Designing an antibody against Immunity protein 50

The starting design is an antibody Fv, modelled with both chains resting on strands and loops of Immunity protein 50 from Flavobacteriales.

Target: MKMNLSELILERKISDIKIGDNLNHNIEIIKEEEGDIPCIAGFYIRDYFFEIIVAKGIVVGIQFDFQYETRELSFLKFGDVEIVLSENTSLKNFKNFLDKVDIEFETVESKLESTKVILKKSNSSFYFDDENFKLFKLRVF

Starting design: VH: QVQLKESGPGILQPSQTLSLTCSFSGFSLSFKLFAASWIRQPSGKGLEWLAHIFGDDSAYYNPSLKSRLKISKDTSNNQVFLKITSVDTADTATYYCVQRPGVYWGQGTSVTVSS VL: DIVLTQSPGSLAVSLGQRATISCRASESYKSNKKIAIHWYQQKPGQPPKLLIYRNSNRVSGIPDRFSGSGSRTDFTLTINPVEADDVATYYCQQNKNHQMTFGAGTKLEIK

Here is the predicted structure of the unmutated complex.
């Protein structure tokens, strides 16, 4: 079964976890807040491990790393157009998809780090390796 | 705060079925993102994973033991169960339940299979 | 299937010195895929305690003297400086295809 990440981008939520809500107390905290370092919680949907950035008990961000062991593919679908997202998704193919679905984005390149594609309206960032240009992280605020 | 507590028979005979219960407090098993595991450890030895169960009742088993294992849950009583059929002395161990990602562990329950 | 091999099986370290524990995976994933190694500490009569998740991320309440590193197939837990409270067995662990596997463990003792 594929993981649909469109809801996370469009509605800033995954399952019953929504940015702006109080963190459900059933969700396991892995890192407590420490100074300026935010609290991190985490949960699984099958093999998909999501991290939740928490500030003062509020969900302020959700992130997902495509490089860790998930057997199932994830995807985005906007209207009738979809793209598979995995650690093999190229920067070029991702940009072509965004152009096809007419979504505004900004590309930010950082030397010796990564190339970030920012979807301006949803405050979503897709991170691509600066050597092989493959997707490795999604972060939504 | 989440707490897990295992319970089991303590001692049983070869060929019997081992039944284990993990009781949760501070957590509701009706939560859709629930995930728990059973792990065992023979005295003085390493850790061996047995099974996972998720909120949707999907279950996964250690392939070398799969034919003897059954994991289940009772959402209304906040309990997770593990059954191991046809036990022998190799099943003697401390049995742990753990909530994934793995911060919350039970204290373990000792099981001895004696002839 | 990924087999985790820990070394050494045991080590004795003087207080204040560095302890280095190795975990080697039997294979790496292709392309960009990473093996997520988790490290546990277990003291006698207690359940395992998660120290490090996903190779290098320290769990809340774990002292700075514990650190994890490594890539591809070679992973390391470092304890520096070693304190008396660190006497325990340490396990590395990974998941693949819903299957958890653990290294055989490394016992740390004080000289």
């Amino acid at each position: 079964m594929k993981m649909n990440l469109s809801e996370l981008i469009l509605e800033r939520k995954i399952s019953d976890i929504k940015i702006g809500d109080n963190l459900n107390h059933n969700i396991e905290i892995i890192k407590e807040e420490e100074g300026d370092i935010p609290c991190i919680a985490g949960f699984y949907i099958r093999d998909y491990f999501f991290e939740i950035i928490v500030a003062k008990g509020i969900v302020v961000g959700i992130q997902f790393d495509f490089q860790y062991e998930t057997r199932e593919l994830s995807f985005l679908k906007f209207g009738d157009v979809e793209i598979v997202l995995s650690e093999n998704t190229s920067l070029k193919n991702f940009k072509n998809f965004l152009d096809k679905v007419d979504i505004e984005f900004e590309t930010v390149e950082s030397k010796l780090e990564s190339t970030k594609v920012i979807l301006k309206k949803s405050n979503s960032s897709f991170y691509f390796d600066d050597e092989n240009f493959k997707l490795f992280k999604l972060r939504v605020f | 705060q989440v707490q897990l507590k295992e319970s089991g028979p303590g001692i049983l005979q070869p060929s019997q079925t081992l039944s284990l219960t993990c009781s949760f407090s501070g957590f509701s098993l009706s939560f859709k993102l629930f995930a728990a595991s059973w792990i065992r450890q023979p005295s003085g030895k390493g850790l061996e994973w047995l099974a996972h169960i998720f909120g949707d009742d999907s279950a996964y088993y250690n392939p070398s033991l799969k034919s003897r294992l059954k994991i289940s849950k009772d959402t209304s009583n906040n309990q997770v169960f593990l059954k191991i059929t046809s036990v022998d002395t190799a099943d003697t161990a401390t049995y742990y339940c753990v909530q994934r990602p793995g911060v919350y562990w039970g204290q373990g329950t000792s099981v001895t299979v004696s002839s | 299937d990924i087999v985790l091999t820990q070394s050494p099986g045991s080590l004795a370290v003087s207080l204040g010195q560095r302890a280095t524990i190795s975990c080697r995976a039997s294979e790496s994933y292709k392309s960009n895929k990473k093996i997520a190694i988790h490290w546990y500490q277990q003291k006698p009569g207690q359940p395992p305690k998660l120290l490090i998740y996903r190779n290098s991320n320290r769990v809340s309440g774990i002292p700075d003297r514990f650190s994890g590193s490594g890539s591809r197939t070679d992973f390391t837990l470092t304890i520096n400086p070693v304190e008396a409270d660190d006497v325990a067995t340490y396990y590395c662990q990974q998941n693949k295809n819903h299957q958890m596997t653990f290294g055989a463990g490394t016992k740390l003792e004080i000289k």

Numbering is sequential along each chain. Antibody residues are marked heavy or light, and all others belong to the target. The heavy loops lie over Asn26, Glu28, Phe43 and Arg46, while the light loops gather around Gln67, Tyr68 and Glu69. Every structure and outcome here is computed, with nothing measured.

Q: Light Tyr53, in the framework, touches Ile30 and hydrogen-bonds to Glu51, while light His98 in CDR-L3 meets Asp47. What do light Tyr53→His and His98→Gly do?

A: Predicted binding is much stronger, and both replacements are kept. Light His53 fits against Ile30 and Phe49, light Gly98 only grazes the target, and heavy Tyr60 reaches Asp47 and Arg71. Smaller residues may let the surfaces settle closer, though neither can be credited alone.

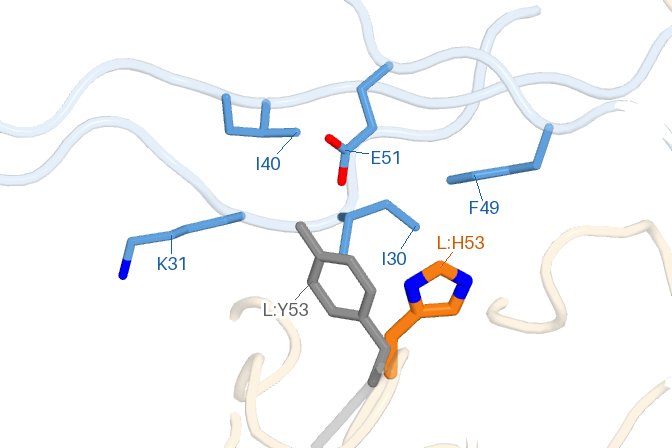
Light Tyr53→His, with the old side chain gray, the new one orange, and target residues including Ile30, Phe49 and Glu51 blue. Dashes in these pictures mark polar contacts in a single prediction; only those that persist from model to model count as bonds in the text.

Q: In CDR-H2, heavy Phe54 leans on Arg46 and heavy Ser58 just brushes it. What follows from heavy Phe54→Tyr and Ser58→Glu?

A: Predicted affinity is higher than for the best design so far, so both carry forward. The ring stays against Arg46 and heavy Glu58 adds a salt bridge, suggesting that this arginine suits aromatic and acidic partners.

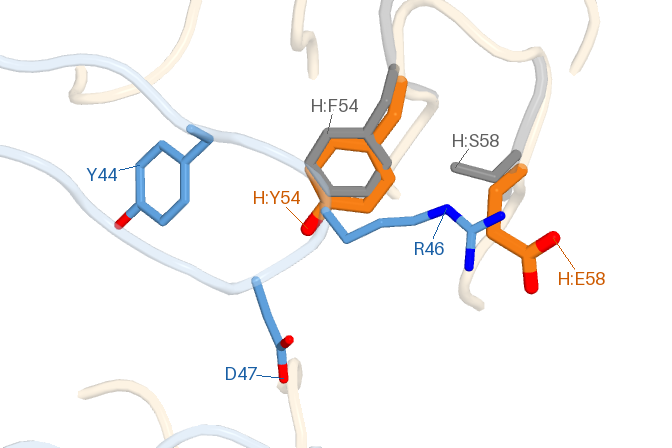
Heavy Phe54→Tyr and Ser58→Glu beside Arg46.

Q: Heavy Gly26 in CDR-H1 bonds through its backbone to His25, and heavy Pro101 in CDR-H3 touches Glu28, Ile30 and Phe49. How do heavy Gly26→Asp and Pro101→Ile fare?

A: The design is more likely to bind, by the model, and both are kept. Heavy Ile101 adds Gly42 and Tyr44 to those contacts and makes a backbone hydrogen bond to Glu28, plausibly using the amide hydrogen that proline lacks. Heavy Asp26 makes little contact. Heavy Lys32 gains a salt bridge to Asp16, while heavy Glu58 loses its own.

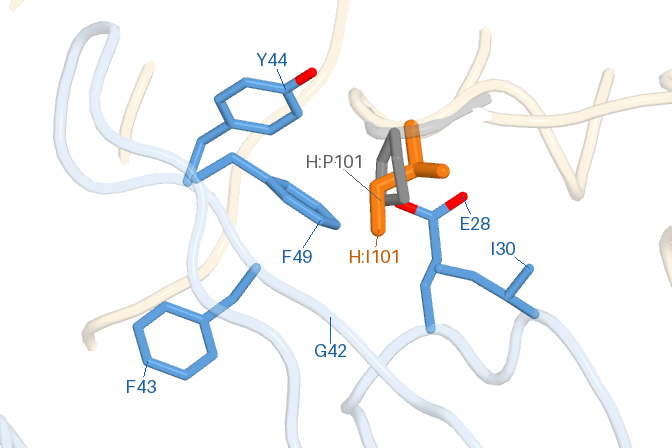
Heavy Pro101→Ile among Glu28, Ile30, Tyr44 and Phe49.

Q: Heavy Leu33 nestles among Ser15, Ile17, Phe43 and Ile45, and the backbone of heavy Val103 bonds to Glu28. What about heavy Leu33→Val and Val103→Asn?

A: Predicted binding is much weaker, and the pair is dropped. Heavy Asn103 still bonds to Glu28, but heavy Val33 reaches only Phe43, probably being too short for this hydrophobic patch.

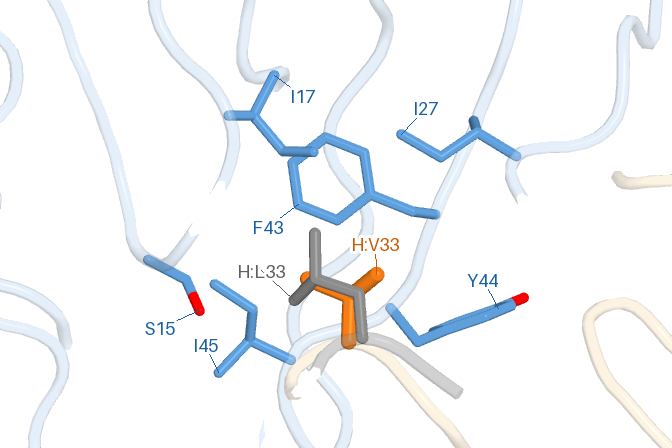
Heavy Leu33→Val near Ile17, Phe43 and Ile45.

Q: Heavy Phe31 covers Asn24, Asn26 and Ile27, while light Arg54 in CDR-L2 lies against Phe49 and Tyr68. What comes of heavy Phe31→Arg with light Arg54→Trp?

A: Predicted affinity is far lower, so neither stays. Light Trp54 keeps both aromatic neighbours, but heavy Arg31 offers only a hydrogen bond to His25. Losing the phenyl ring's packing is a likely cause.

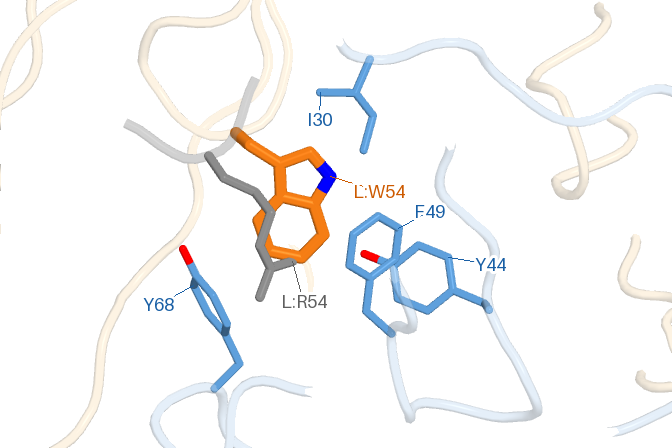
Light Arg54→Trp beside Phe49 and Tyr68.

Q: Heavy Phe27 rests on Asn26, and light Asn97 on Arg71. What happens with heavy Phe27→Thr and light Asn97→Asp?

A: The model makes binding far less likely, and both are discarded. The antibody shifts, loosening CDR-H1 from Asn26, and light Asp97 sits near the similarly charged Glu69. Lost packing and repulsion could both contribute.

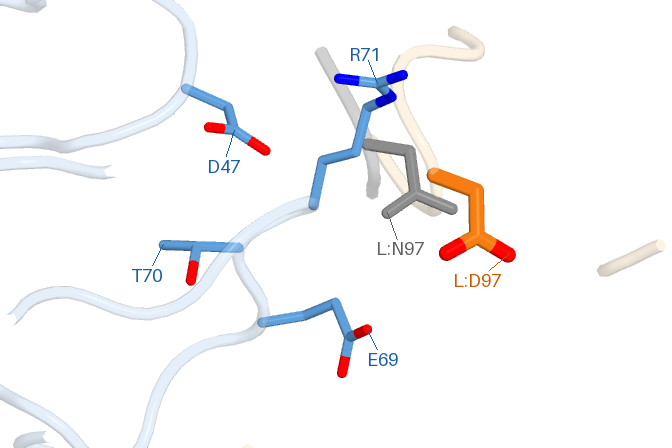
Light Asn97→Asp near Glu69 and Arg71.

Q: Light Lys34 in CDR-L1 pairs with Asp65, bonds to Gln67 and touches Tyr68, while light Gly98 skims Asp47. What do light Lys34→Thr and Gly98→Arg bring?

A: Predicted binding is weaker, and neither is kept. Light Thr34 loses the Asp65 salt bridge. Light Arg98 gains one with Glu72 but brings positive charge near Arg46 and Arg71, perhaps explaining why heavy Tyr54 and Asp56 release Arg46.

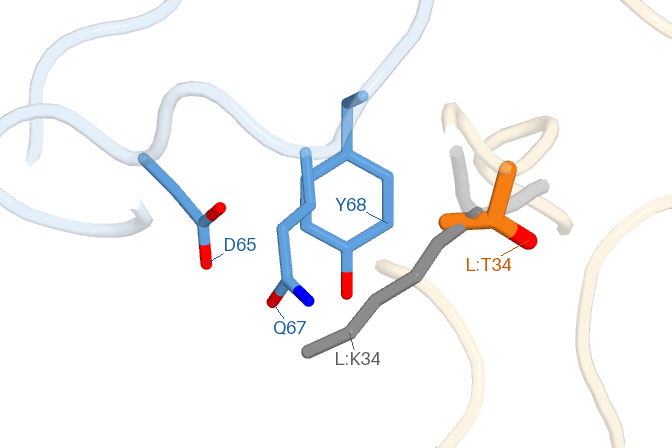
Light Lys34→Thr with Asp65, Gln67 and Tyr68.

Q: Heavy Asp26 grazes His25 and Asn26, and light Val59 sits against Ile30. How does a round with heavy Asp26→Tyr and light Val59→Asn turn out?

A: It gives lower predicted affinity and is set aside. Heavy Tyr26 remains peripheral, while light Asn59 scarcely reaches Ile30, which probably prefers a nonpolar neighbour.

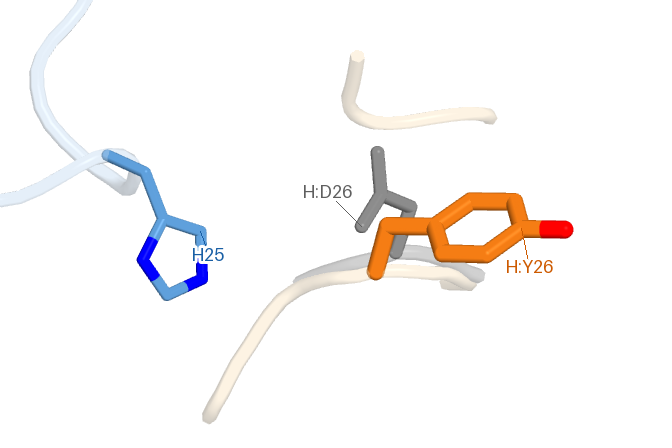
Heavy Asp26→Tyr beside His25.

Q: Heavy Tyr60 contacts Arg46 and Arg71, while light Asn55 just reaches Tyr68. What of heavy Tyr60→Val and light Asn55→Gln?

A: Predicted binding is about the same, and the best design so far stands. Heavy Val60 gives up most of that contact, while light Gln55 hydrogen-bonds to Tyr68. The effects may cancel, or both may be small.

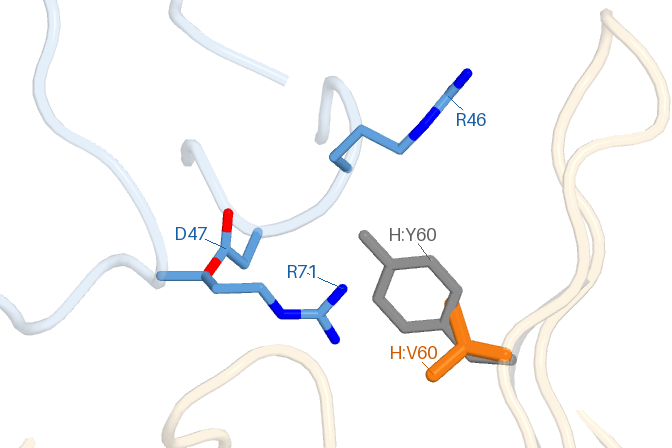
Heavy Tyr60→Val near Arg46 and Arg71.

Q: Heavy Phe31 lies on the Asn26 loop, and light Arg54 against Phe49 and Tyr68. What results from heavy Phe31→Tyr and light Arg54→Tyr?

A: Binding is much less likely, by the model, and both are dropped. No reliable arrangement of the complex emerges, so contacts cannot explain the result.

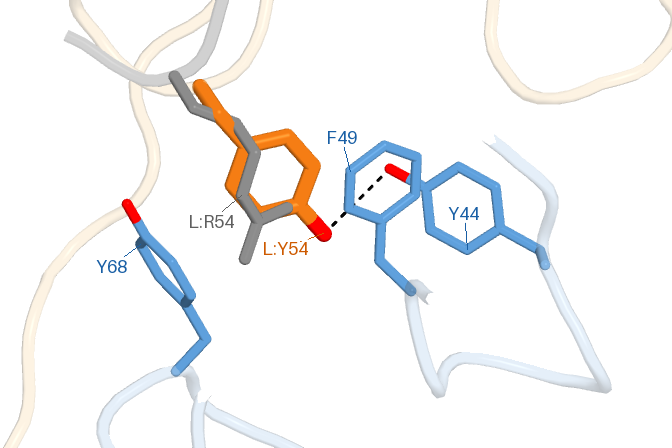
Light Arg54→Tyr with Tyr44, Phe49 and Tyr68.

Q: Heavy Asp26 lies loosely by His25 and Asn26, and light Asn97 meets Arg71. How do heavy Asp26→Glu and light Asn97→Arg compare?

A: Predicted affinity hardly moves, so neither is adopted. Heavy Glu26 stays marginal, while light Arg97 adds a salt bridge to Glu69 and hydrogen bonds to Thr70 and Arg71. The contacts do not explain the lack of gain.

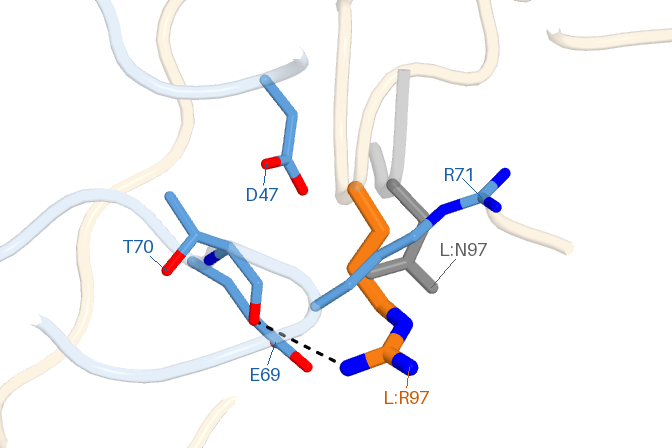
Light Asn97→Arg beside Glu69, Thr70 and Arg71.

Q: Heavy Leu33 occupies the patch around Ile17, Phe43 and Ile45, and heavy Arg100 lies along Tyr44. What follows heavy Leu33→Gly and Arg100→Gln?

A: Far weaker predicted binding rules the pair out. Heavy Gln100 still meets Tyr44, but heavy Gly33 has no side chain to cover the patch, again pointing to the leucine.

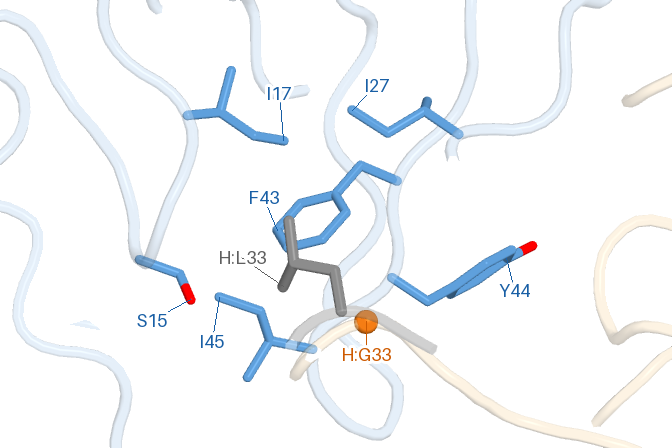
Heavy Leu33→Gly near Ile17, Phe43 and Ile45.

Q: Heavy Phe27 touches Asn26, and light Asn95 hydrogen-bonds to Tyr44. What do heavy Phe27→Thr and light Asn95→Phe do?

A: Predicted affinity is much lower, and neither is retained. Light Phe95 loses that bond, heavy Thr27 finds no lasting contact, and CDR-H1 again slips from Asn26. The repeat implicates the threonine without isolating it.

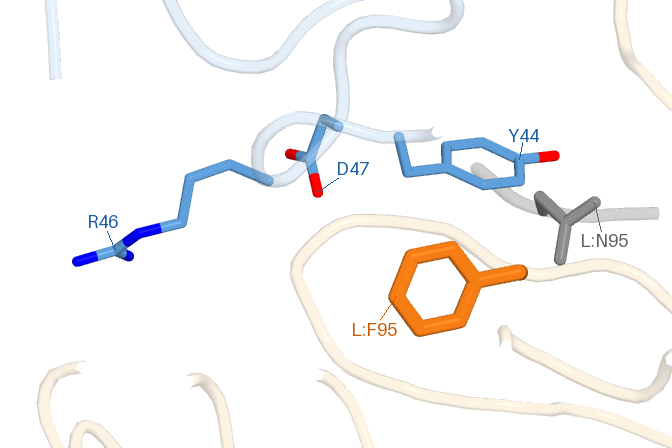
Light Asn95→Phe with Tyr44, Arg46 and Asp47.

Q: Heavy Ser28 bonds through its backbone to Asn26, and heavy Ile101 sits among Glu28, Ile30, Gly42, Tyr44 and Phe49. What about heavy Ser28→Leu and Ile101→Tyr?

A: The design is less likely to bind, by the model, and is not kept. The antibody moves, and heavy Leu28 loses the bond. Heavy Tyr101 meets Tyr44 and the Arg46 backbone, perhaps being too bulky for the isoleucine's niche.

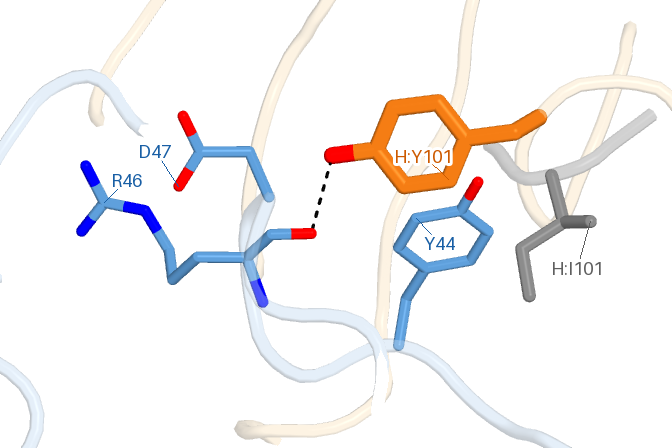
Heavy Ile101→Tyr near Tyr44 and Arg46, with the old binder laid onto the new pose.

Q: Heavy Tyr54 and Glu58 both touch Arg46, the tyrosine also bonding to its backbone. How do heavy Tyr54→Asn and Glu58→Trp fare?

A: Predicted binding is weaker, so both are dropped. Heavy Asn54 hardly reaches Arg46, heavy Trp58 has no steady partner, and heavy Asp56 loses its salt bridge. A looser hold on Arg46 is the likely cost.

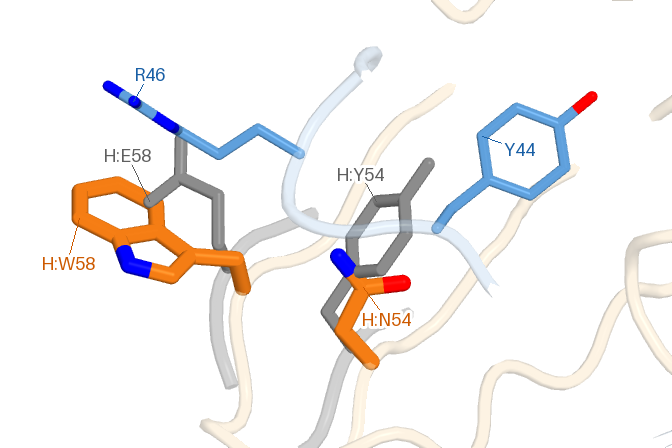
Heavy Tyr54→Asn and Glu58→Trp beside Tyr44 and Arg46.

Q: Light Lys33 pairs with Glu87, touches Glu69 and bonds to the Tyr68 backbone, while light Arg54 contacts Phe49 and Tyr68. What happens with light Lys33→Arg and Arg54→Thr?

A: Predicted affinity is similar, and the best design so far remains. Light Arg33 preserves the salt bridge, and light Thr54 keeps only Tyr68. This tolerance suggests that heavy Phe31 mattered in the earlier pairings, although rings at light 54 could also have hurt.

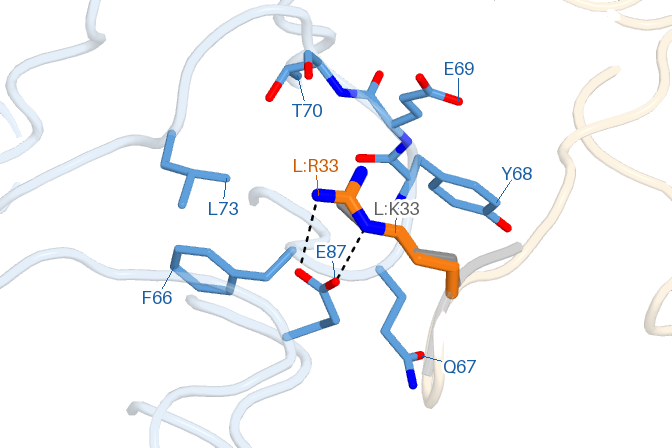
Light Lys33→Arg near Tyr68, Glu69 and Glu87.

Q: Heavy Asp26 brushes His25 and Asn26, and light Tyr29 leans on Glu69. What comes of heavy Asp26→Thr and light Tyr29→Phe?

A: Predicted binding is essentially unchanged, and neither is taken up. Heavy Thr26 makes a backbone bond to His25, while light Phe29 loses steady contact. Both positions may be peripheral.

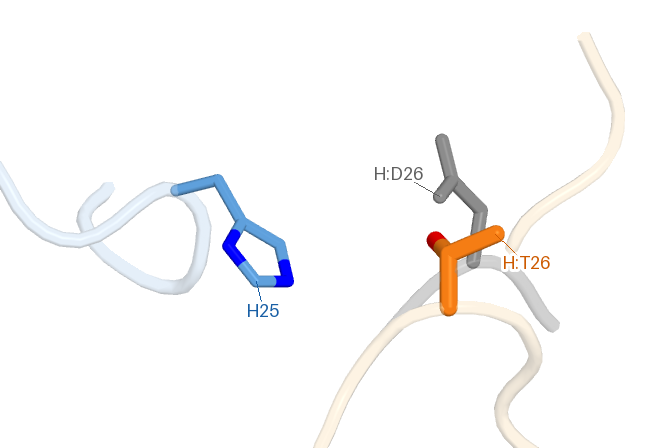
Heavy Asp26→Thr beside His25.

The best design overall comes from the third round and has much stronger predicted binding than the start. It carries light Tyr53→His and His98→Gly with heavy Gly26→Asp, Phe54→Tyr, Ser58→Glu and Pro101→Ile.

Final design: VH: QVQLKESGPGILQPSQTLSLTCSFSDFSLSFKLFAASWIRQPSGKGLEWLAHIYGDDEAYYNPSLKSRLKISKDTSNNQVFLKITSVDTADTATYYCVQRIGVYWGQGTSVTVSS VL: DIVLTQSPGSLAVSLGQRATISCRASESYKSNKKIAIHWYQQKPGQPPKLLIHRNSNRVSGIPDRFSGSGSRTDFTLTINPVEADDVATYYCQQNKNGQMTFGAGTKLEIK

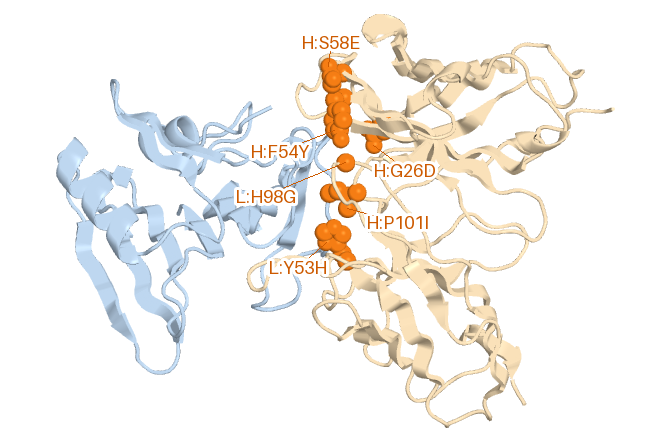
The final complex, with the target pale blue, the binder pale orange and the changed side chains as orange spheres.

Because replacements came in pairs, preferences at single positions are inferences. The predictions favor well-fitted hydrophobic side chains: heavy Phe27 and Phe31 on the Asn26 loop, heavy Leu33 against Ile17, Phe43 and Ile45, and heavy Ile101 and light Val59 at Ile30, with the compact ring of light His53 alongside. They also favor aromatic and acidic partners for Arg46 at heavy 54, 56 and 58, and positive charges at light 33 and 34 facing Glu87 and Asp65.

They disfavor shortening heavy Leu33, replacing either of those phenylalanines, putting a large ring at heavy 101, and bringing like charges toward Glu69 or Arg46 from light 97 or 98. Extra polar bonds at the rim bring little predicted benefit.